Student: How does a binder cover an oily patch that has both acidic and basic side chains at its edge? That is the problem posed by this site on a bacterial DUF4387 domain-containing protein, and the binder is a nanobody.

The target sequence: MATATQPLTAFAKVIRSKNSGPFELTFDVMFDEDAPYLFVKRSGVINVENVAAAYSIMASDVLVCTAFDAARAFKITIKRPVSSGDLMDRDVYGCQQHVPLTRLQIPA

The starting nanobody: QLQLVESGGGLVQAGGSMRLSCAASRNQRNYLVGWHRQAPGKQRELVAKIFFEAIITADSVKGRFTISRDNTKNTVYLQMNSLKVEDTAVYYCAAEDLVTERTYWGQGTQVTVSS

The predicted pose of the binder on its target:
Amino acid sequence: MATATQPLTAFAKVIRSKNSGPFELTFDVMFDEDAPYLFVKRSGVINVENVAAAYSIMASDVLVCTAFDAARAFKITIKRPVSSGDLMDRDVYGCQQHVPLTRLQIPA
Amino acid sequence: QLQLVESGGGLVQAGGSMRLSCAASRNQRNYLVGWHRQAPGKQRELVAKIFFEAIITADSVKGRFTISRDNTKNTVYLQMNSLKVEDTAVYYCAAEDLVTERTYWGQGTQVTVSS
């Protein structure tokens, strides 16, 4: 089957991030309708392995990756990426660190 | 429940184009909608499906067929270009309710491609 995928942002209402500790980032992926939420959930694309790959971290650095049906949301917490340069933290408030999640591709 | 009515089928010469329409009795926003086809003596096969802007198209028709949706008309389209004799089949519209997992089917429309 040939596929044309769509990014997570095509389905989610809000995707946001915040620093949840000195070395932790928390992301909320929120939907305002059941159908797009269930479509993304059924795809299985939001999982530990894909999050780890998107952020170039180990799976063990993905501390939380959980769906909450009642809220139509996913919560993801990772250890903050660390590099020898430390200059890669361009988002002082953590407001744009969710961008790799926005690029996850959801198949039909 | 949800009713689907296909239209636009008929006889067309090979190399030609045709557009099928699948009109729904109500808003299809919550549905994964697709086109399937069944040629004589063959099993029904998926042609293309769409949910929001996510699309899957069968390899056999990739580049020739395009699925699209007009939510203001509760209608899903299949634009078929560069038609081949092997595209001859009855084309069915199907809509899956992602919440209940129930699938609704249209009655089908015949597409015949002549050489």

Tutor: The patch includes the target's helical residues F11, A35, P36 and F39, with E33, R42 and both chain ends nearby. Numbering is sequential along each chain, with no antibody scheme. All structures and outcomes here are computed, not measured. Each mutant is compared with the parent, meaning the best design so far.

Student: Is there any binding penalty from L98->K, in the binder's CDR3?

Tutor: Yes, a large predicted penalty. The leucine rests against the target's F39, whereas the lysine mutant cannot be placed on the target reliably. A likely reason is that a charge is costly to strip of water at this nonpolar spot. The starting design remains the parent.

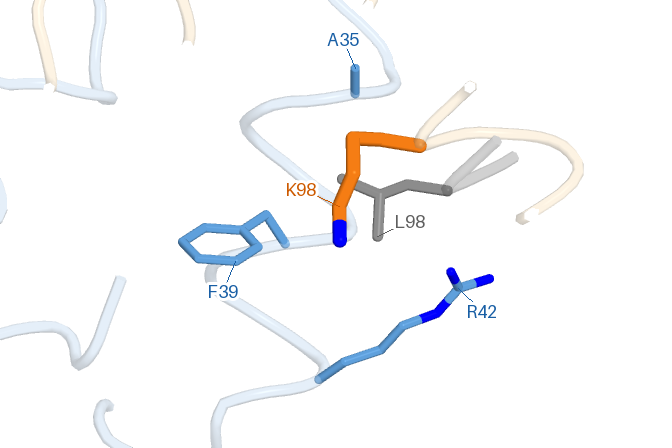
L98->K, with the old side chain in gray, the new one in orange, and target residues A35, F39 and R42 in blue. These views use one predicted model apiece and draw its polar contacts as dashes; the text follows the consensus of the predictions, so the two can differ.

Student: Does T57->Y, in CDR2, impair binding to the target?

Tutor: No, predicted binding is left about intact. The threonine's backbone forms a hydrogen bond with the backbone of target A2, while the tyrosine only grazes target M1. Apparently that bond is dispensable, and the larger ring finds little to cover. The parent keeps T57.

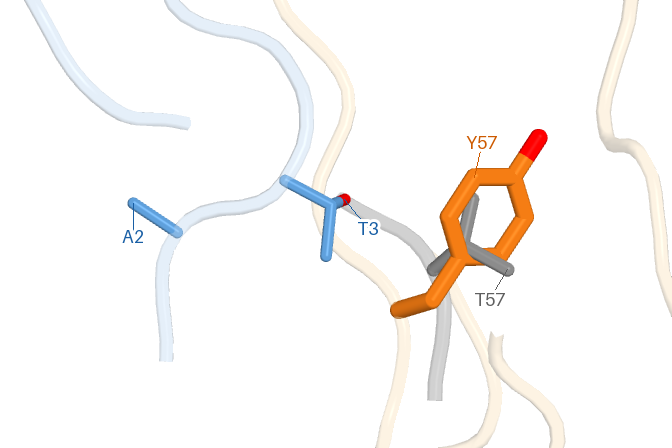
T57->Y beside target residues A2 and T3.

Student: Does F52->M, also in CDR2, hurt binding?

Tutor: No, it is predicted to help. Phenylalanine lies against target F11 and P36, and methionine keeps only F11, while the binder's L98 gains contact with target A35. A flexible side chain may let the loops settle differently, though the contacts don't establish that. This mutant becomes the parent.

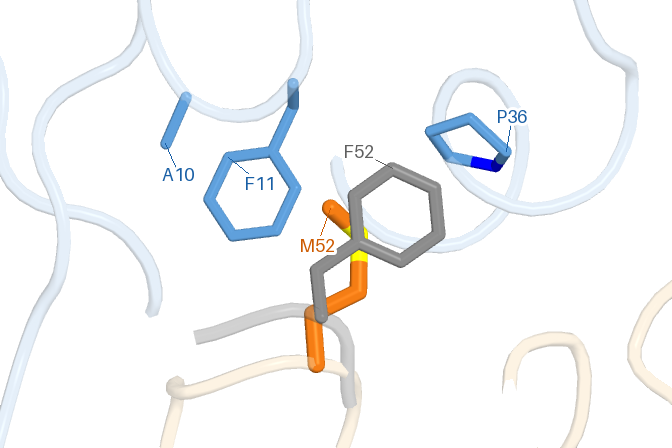
F52->M with target residues A10, F11 and P36.

Student: Does F51->W, next door, improve complementarity at the interface?

Tutor: No, modelled binding worsens sharply. The binder's F51 sits in the middle of the patch, touching target F11, A35, P36 and F39. With tryptophan, no dependable bound arrangement emerges. Both residues are aromatic, so I infer that the larger double ring doesn't fit the space. F51 stays.

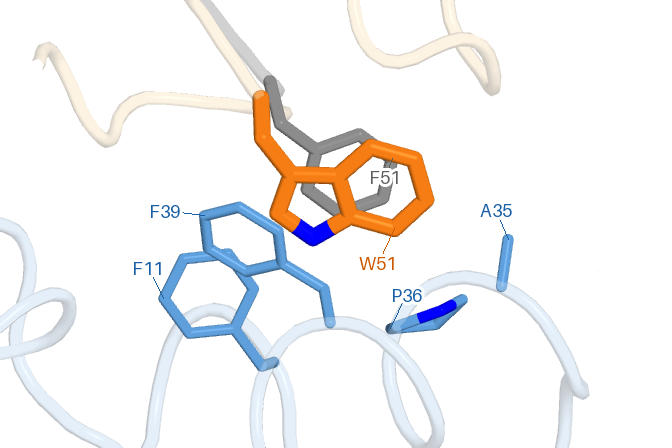
F51->W, laid onto the parent's pose, among target residues F11, A35, P36 and F39.

Student: Would the L98->Q mutant be a stronger or a weaker candidate for binding?

Tutor: Weaker, by prediction. Leucine touches target A35 and F39. Glutamine keeps A35 and adds a hydrogen bond from its backbone to target R42, but leaves F39. Despite new nonpolar contacts elsewhere, the binder loses the salt bridge from its E96 to target R42 and the backbone bond from its I55 to target A4. The polar amide seems a poor trade, so L98 stays.

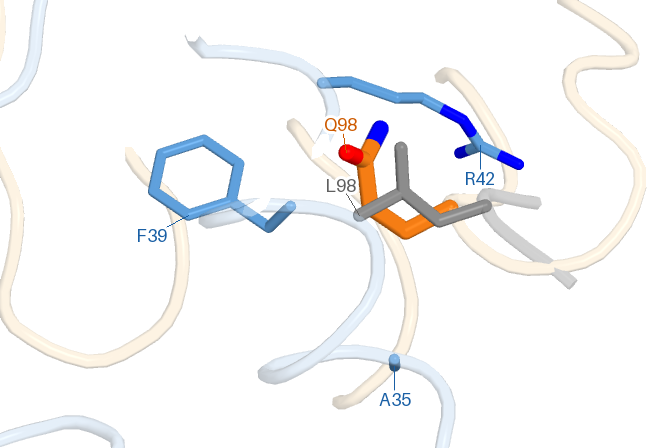
L98->Q near target residues A35, F39 and R42.

Student: Any binding penalty from M52->V?

Tutor: Yes, a penalty is predicted. Both side chains touch target F11, so the contacts alone don't explain it. Valine is shorter and branches right beside the backbone, which may leave it less able to lie along that ring. The parent keeps methionine.

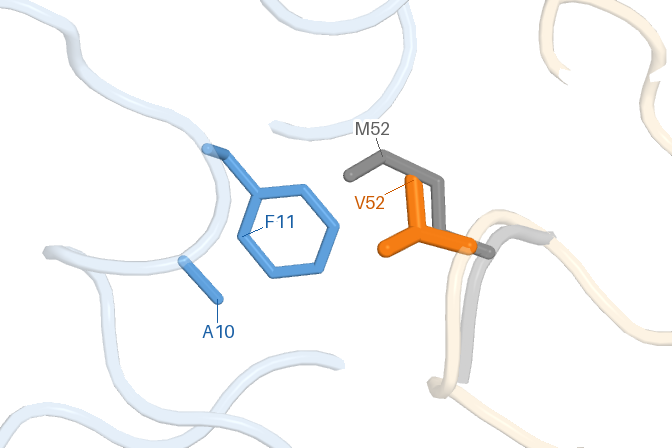
M52->V beside target residues A10 and F11.

Student: Does I55->L, in CDR2, impair binding?

Tutor: No, computed binding is about the same. Either residue lies against target A4 and pairs with it through a hydrogen bond between backbones. Since that bond uses no side-chain atoms, it is plausible that a similarly sized nonpolar residue serves equally well. I55 is retained.

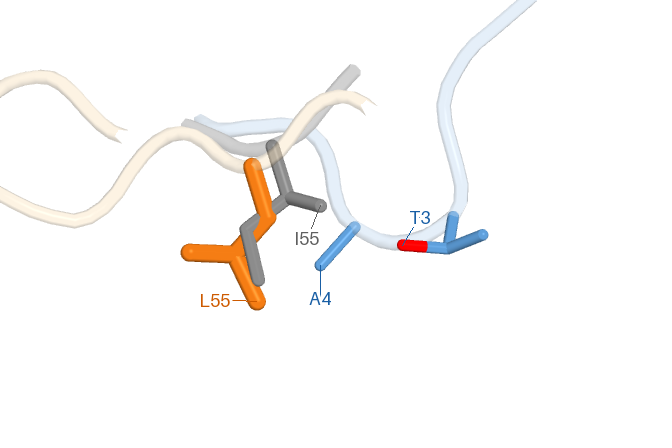
I55->L alongside target residues T3 and A4.

Student: Does L98->E hurt binding?

Tutor: Yes, it is predicted to hurt badly. Leucine's contacts with target A35 and F39 give way to a complex too uncertain to interpret. Target R42 is nearby, but it doesn't seem to rescue an acid. With lysine and glutamine also losing, this position appears to need nonpolar surface, and leucine remains.

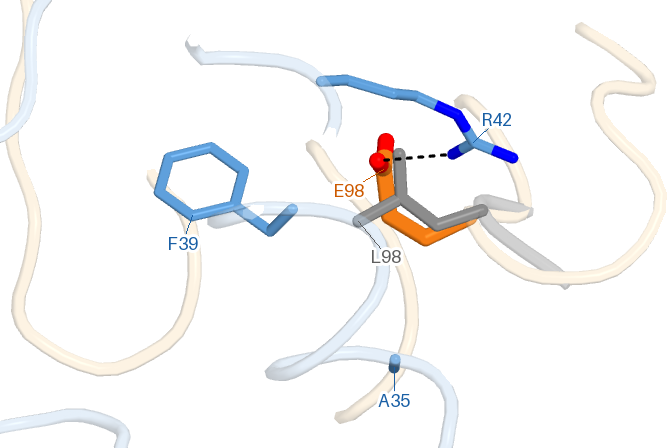
L98->E with target residues A35, F39 and R42.

Student: Does M52->Y improve the fit with the target?

Tutor: Yes, predicted binding improves. Tyrosine keeps methionine's contact with target F11 and also reaches P36. Elsewhere, the binder's N30 gains a hydrogen bond to target E33, and its K49 and A54 meet target A108. Aromatic rings often lie well against proline, but phenylalanine touches the same residues, so the hydroxyl may matter in a way these contacts don't reveal. Y52 goes into the parent.

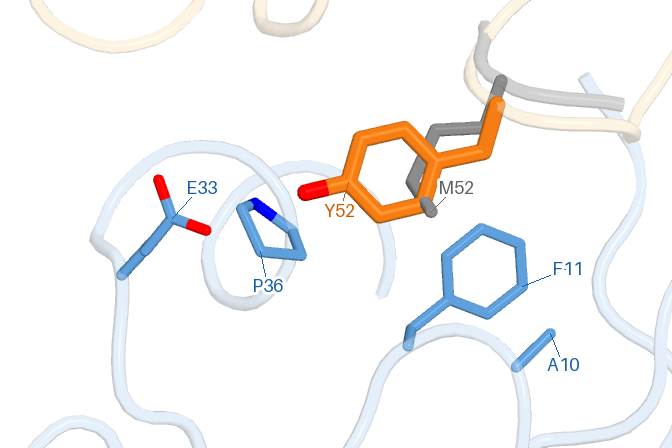
M52->Y among target residues A10, F11, E33 and P36.

Student: Would I56->Y, in CDR2, make a stronger or a weaker candidate?

Tutor: Stronger, the prediction suggests. In the parent, isoleucine touches only target A108. Tyrosine touches both M1 and A108, the target's first and last residues, and the binder's A54 gains contact with target Q6. The long ring probably helps by spanning the chain ends. The parent now carries Y52 and Y56.

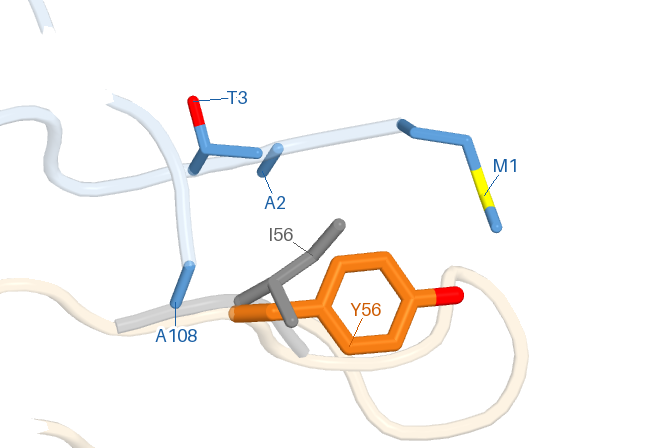
I56->Y with target residues M1, A2, T3 and A108.

Student: Is there a binding penalty from A54->Y, in the same loop?

Tutor: Yes, a heavy one is predicted. Alanine nestles against target Q6, F39 and A108. Tyrosine reaches target T3, A4, F11, F39 and I106, and hydrogen-bonds to the backbone of P107. The binder's Y52 also gains a bond to target E33. However, its I55 loses the backbone pairing with target A4, and its K49 and Y56 leave target A108 and M1 respectively. The bulk seems to pry neighbours away, so A54 stays.

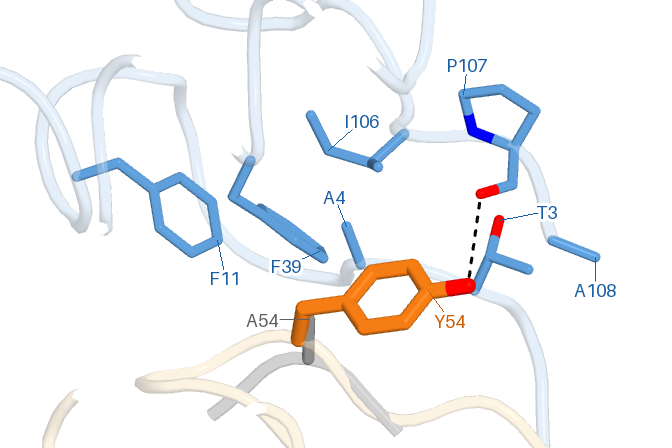
A54->Y among target residues T3, A4, F11, F39, I106, P107 and A108.

Student: Does A54->M impair binding?

Tutor: Yes, modelled binding is severely impaired. Methionine keeps alanine's partners and adds target T5, F11, I106 and P107. Yet the bond between binder I55 and target A4 disappears again, and the binder's framework residue D59 no longer rests on target M1. Even a flexible chain appears too big here, whatever extra surface it touches. The parent keeps alanine.

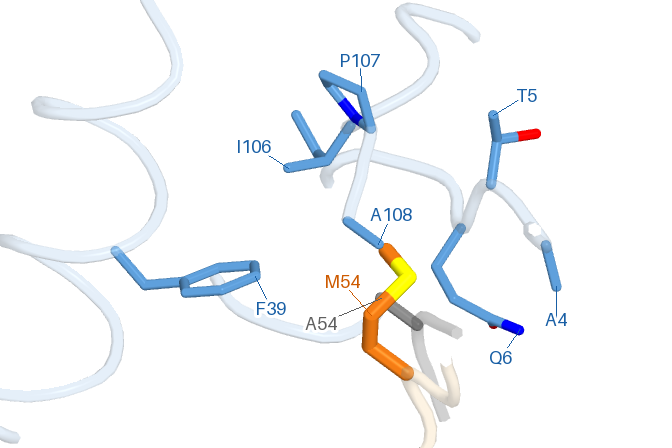
A54->M among target residues A4, T5, Q6, F39, I106, P107 and A108.

Student: Does E53->Y, also in CDR2, hurt binding?

Tutor: No, expected binding is essentially unchanged. Both residues lean on target Q6, though tyrosine lacks the hydrogen bond that glutamate's backbone makes to it. The binder's T57 gains a bond to the backbone of target A2, while its Y56 and D59 lose packing against target M1 and its L98 leaves target A35. These shifts may roughly cancel. E53 remains.

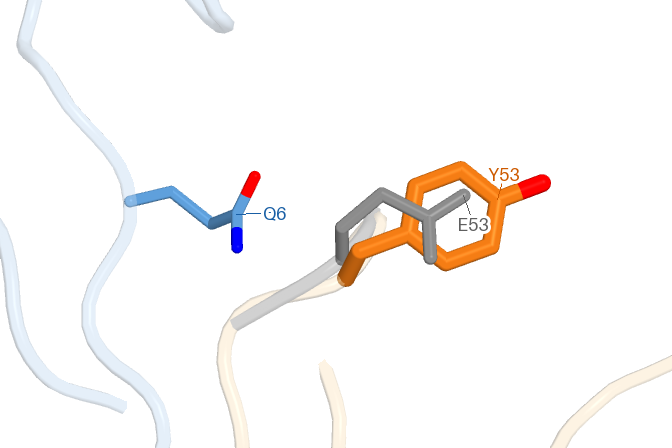
E53->Y beside target residue Q6.

Student: Does Y56->V improve complementarity?

Tutor: No, predicted binding worsens. Valine still touches target M1 and A108, and the binder's A58 even gains contact with M1, so the list of partners doesn't explain the loss. Since isoleucine also trails tyrosine, a broad ring may cover those chain ends better than a compact, branched side chain. Y56 stays.

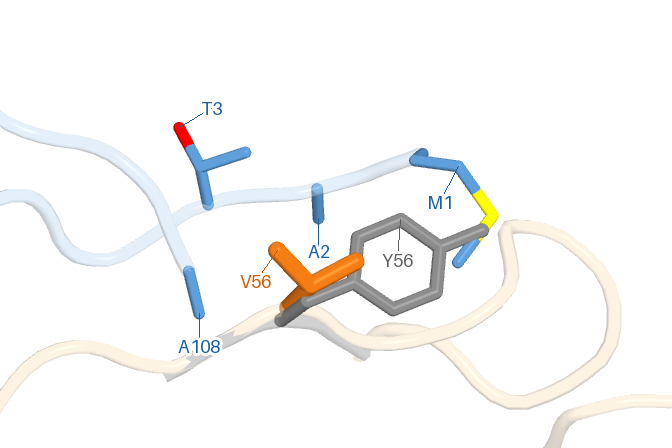
Y56->V with target residues M1, A2, T3 and A108.

Student: Would V99->A, in CDR3, give a stronger or a weaker candidate?

Tutor: Neither, as the two are predicted to be about equivalent. Valine sits against target L38, which alanine only brushes, and the binder's D59 loses its packing against target M1. The L38 contact seems to contribute little, unlike those of the binder's neighbouring L98. The parent is unchanged.

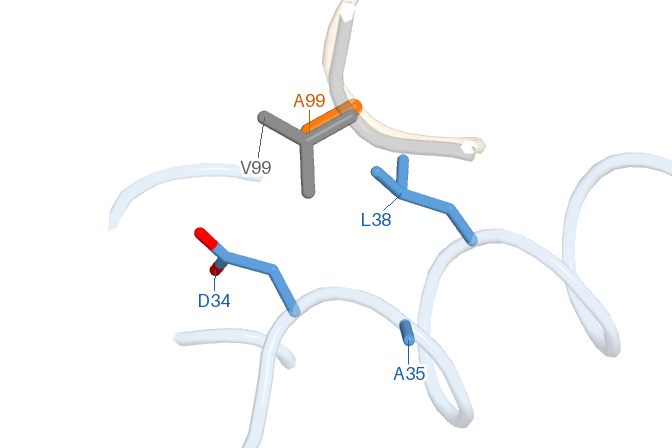
V99->A near target residues D34, A35 and L38.

Student: Any binding penalty from Y52->T?

Tutor: Yes, a large computed penalty. Threonine keeps the contact with target F11 but loses the one with P36. Like valine, it is short and branched near the backbone, and it probably covers too little of this nonpolar surface. Simply having a hydroxyl is apparently not enough. Y52 stays.

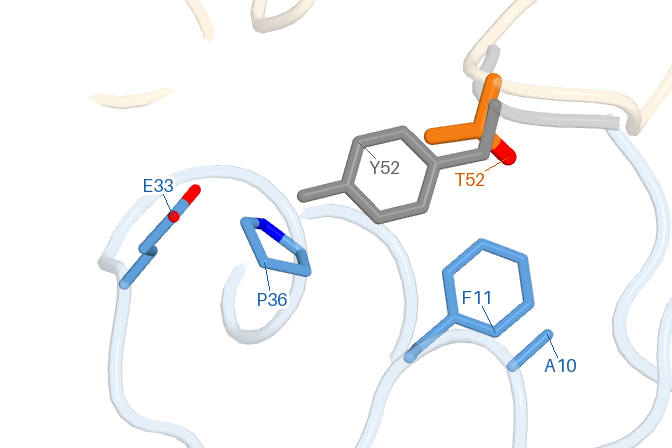
Y52->T with target residues A10, F11, E33 and P36.

Student: Does Y52->M impair binding, now that the parent carries Y56?

Tutor: Yes, predicted binding is greatly impaired. Methionine touches target F11 but not P36. The binder's N30 also loses its hydrogen bond to target E33, and its D59 no longer lies against target M1. Tyrosine thus beats methionine with either isoleucine or tyrosine at binder position 56, perhaps partly by helping to position CDR1. The parent keeps it.

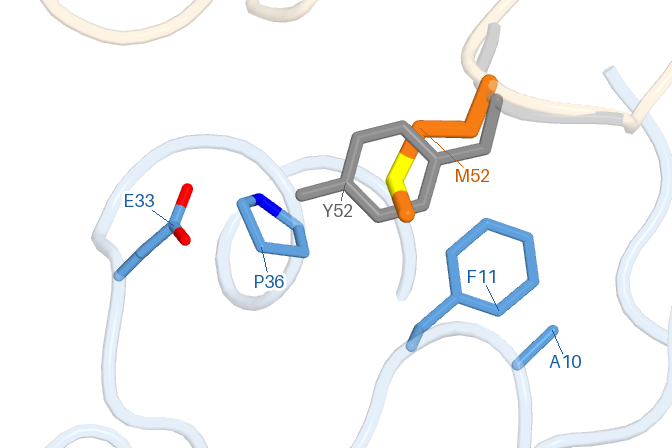
Y52->M beside target residues A10, F11, E33 and P36.

Student: Does F51->T hurt binding?

Tutor: Yes, it is expected to hurt a great deal. Phenylalanine contacts target F11, A35, P36 and F39, whereas the threonine mutant finds no trustworthy placement. A small polar residue presumably leaves the patch unfilled. Together with the tryptophan result, this suggests a space closely matched to phenylalanine, which stays.

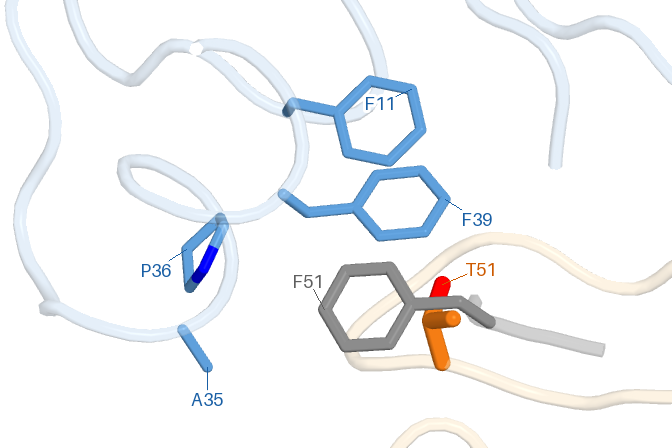
F51->T among target residues F11, A35, P36 and F39.

Student: Which design comes out best overall?

Tutor: The one carrying F52->Y/I56->Y relative to the start. Its predicted binding is far better than the starting nanobody's, and its interface is modelled with confidence.

Its sequence: QLQLVESGGGLVQAGGSMRLSCAASRNQRNYLVGWHRQAPGKQRELVAKIFYEAIYTADSVKGRFTISRDNTKNTVYLQMNSLKVEDTAVYYCAAEDLVTERTYWGQGTQVTVSS

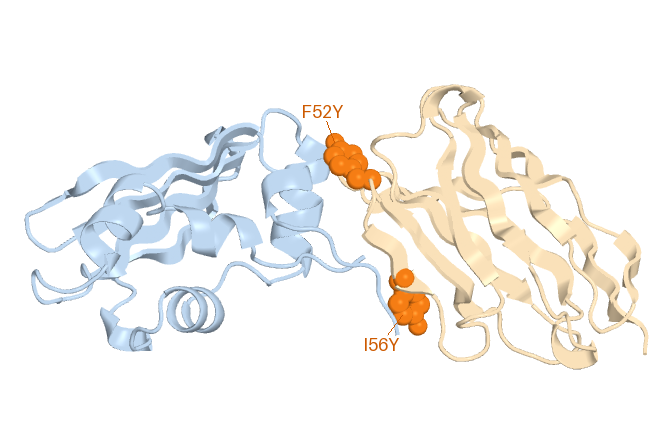
The whole final complex, with the target in pale blue, the binder in pale orange, and the changed side chains Y52 and Y56 as orange spheres.

Student: So what does this target want from a binder?

Tutor: The predictions favor a closely fitted nonpolar centre, with binder F51 on target F11, A35, P36 and F39, and binder L98 on target A35 and F39. Among the residues tried, they favor tyrosine at binder position 52, against target F11 and P36, and at 56, across target M1 and A108. They also favor a small residue at binder position 54, where alanine preserves the backbone pairing of binder I55 with target A4.

At the edge, the best design pairs its R29 and E96 with target E33 and R42, though no mutant tests those salt bridges directly. Binder positions 53, 55, 57 and 99 tolerate the mutations tried, without gain. In the binder, the predictions argue against charged or polar residues at 98, tryptophan or threonine at 51, short branched residues at 52 and 56, and bulk at 54, even when it adds contacts.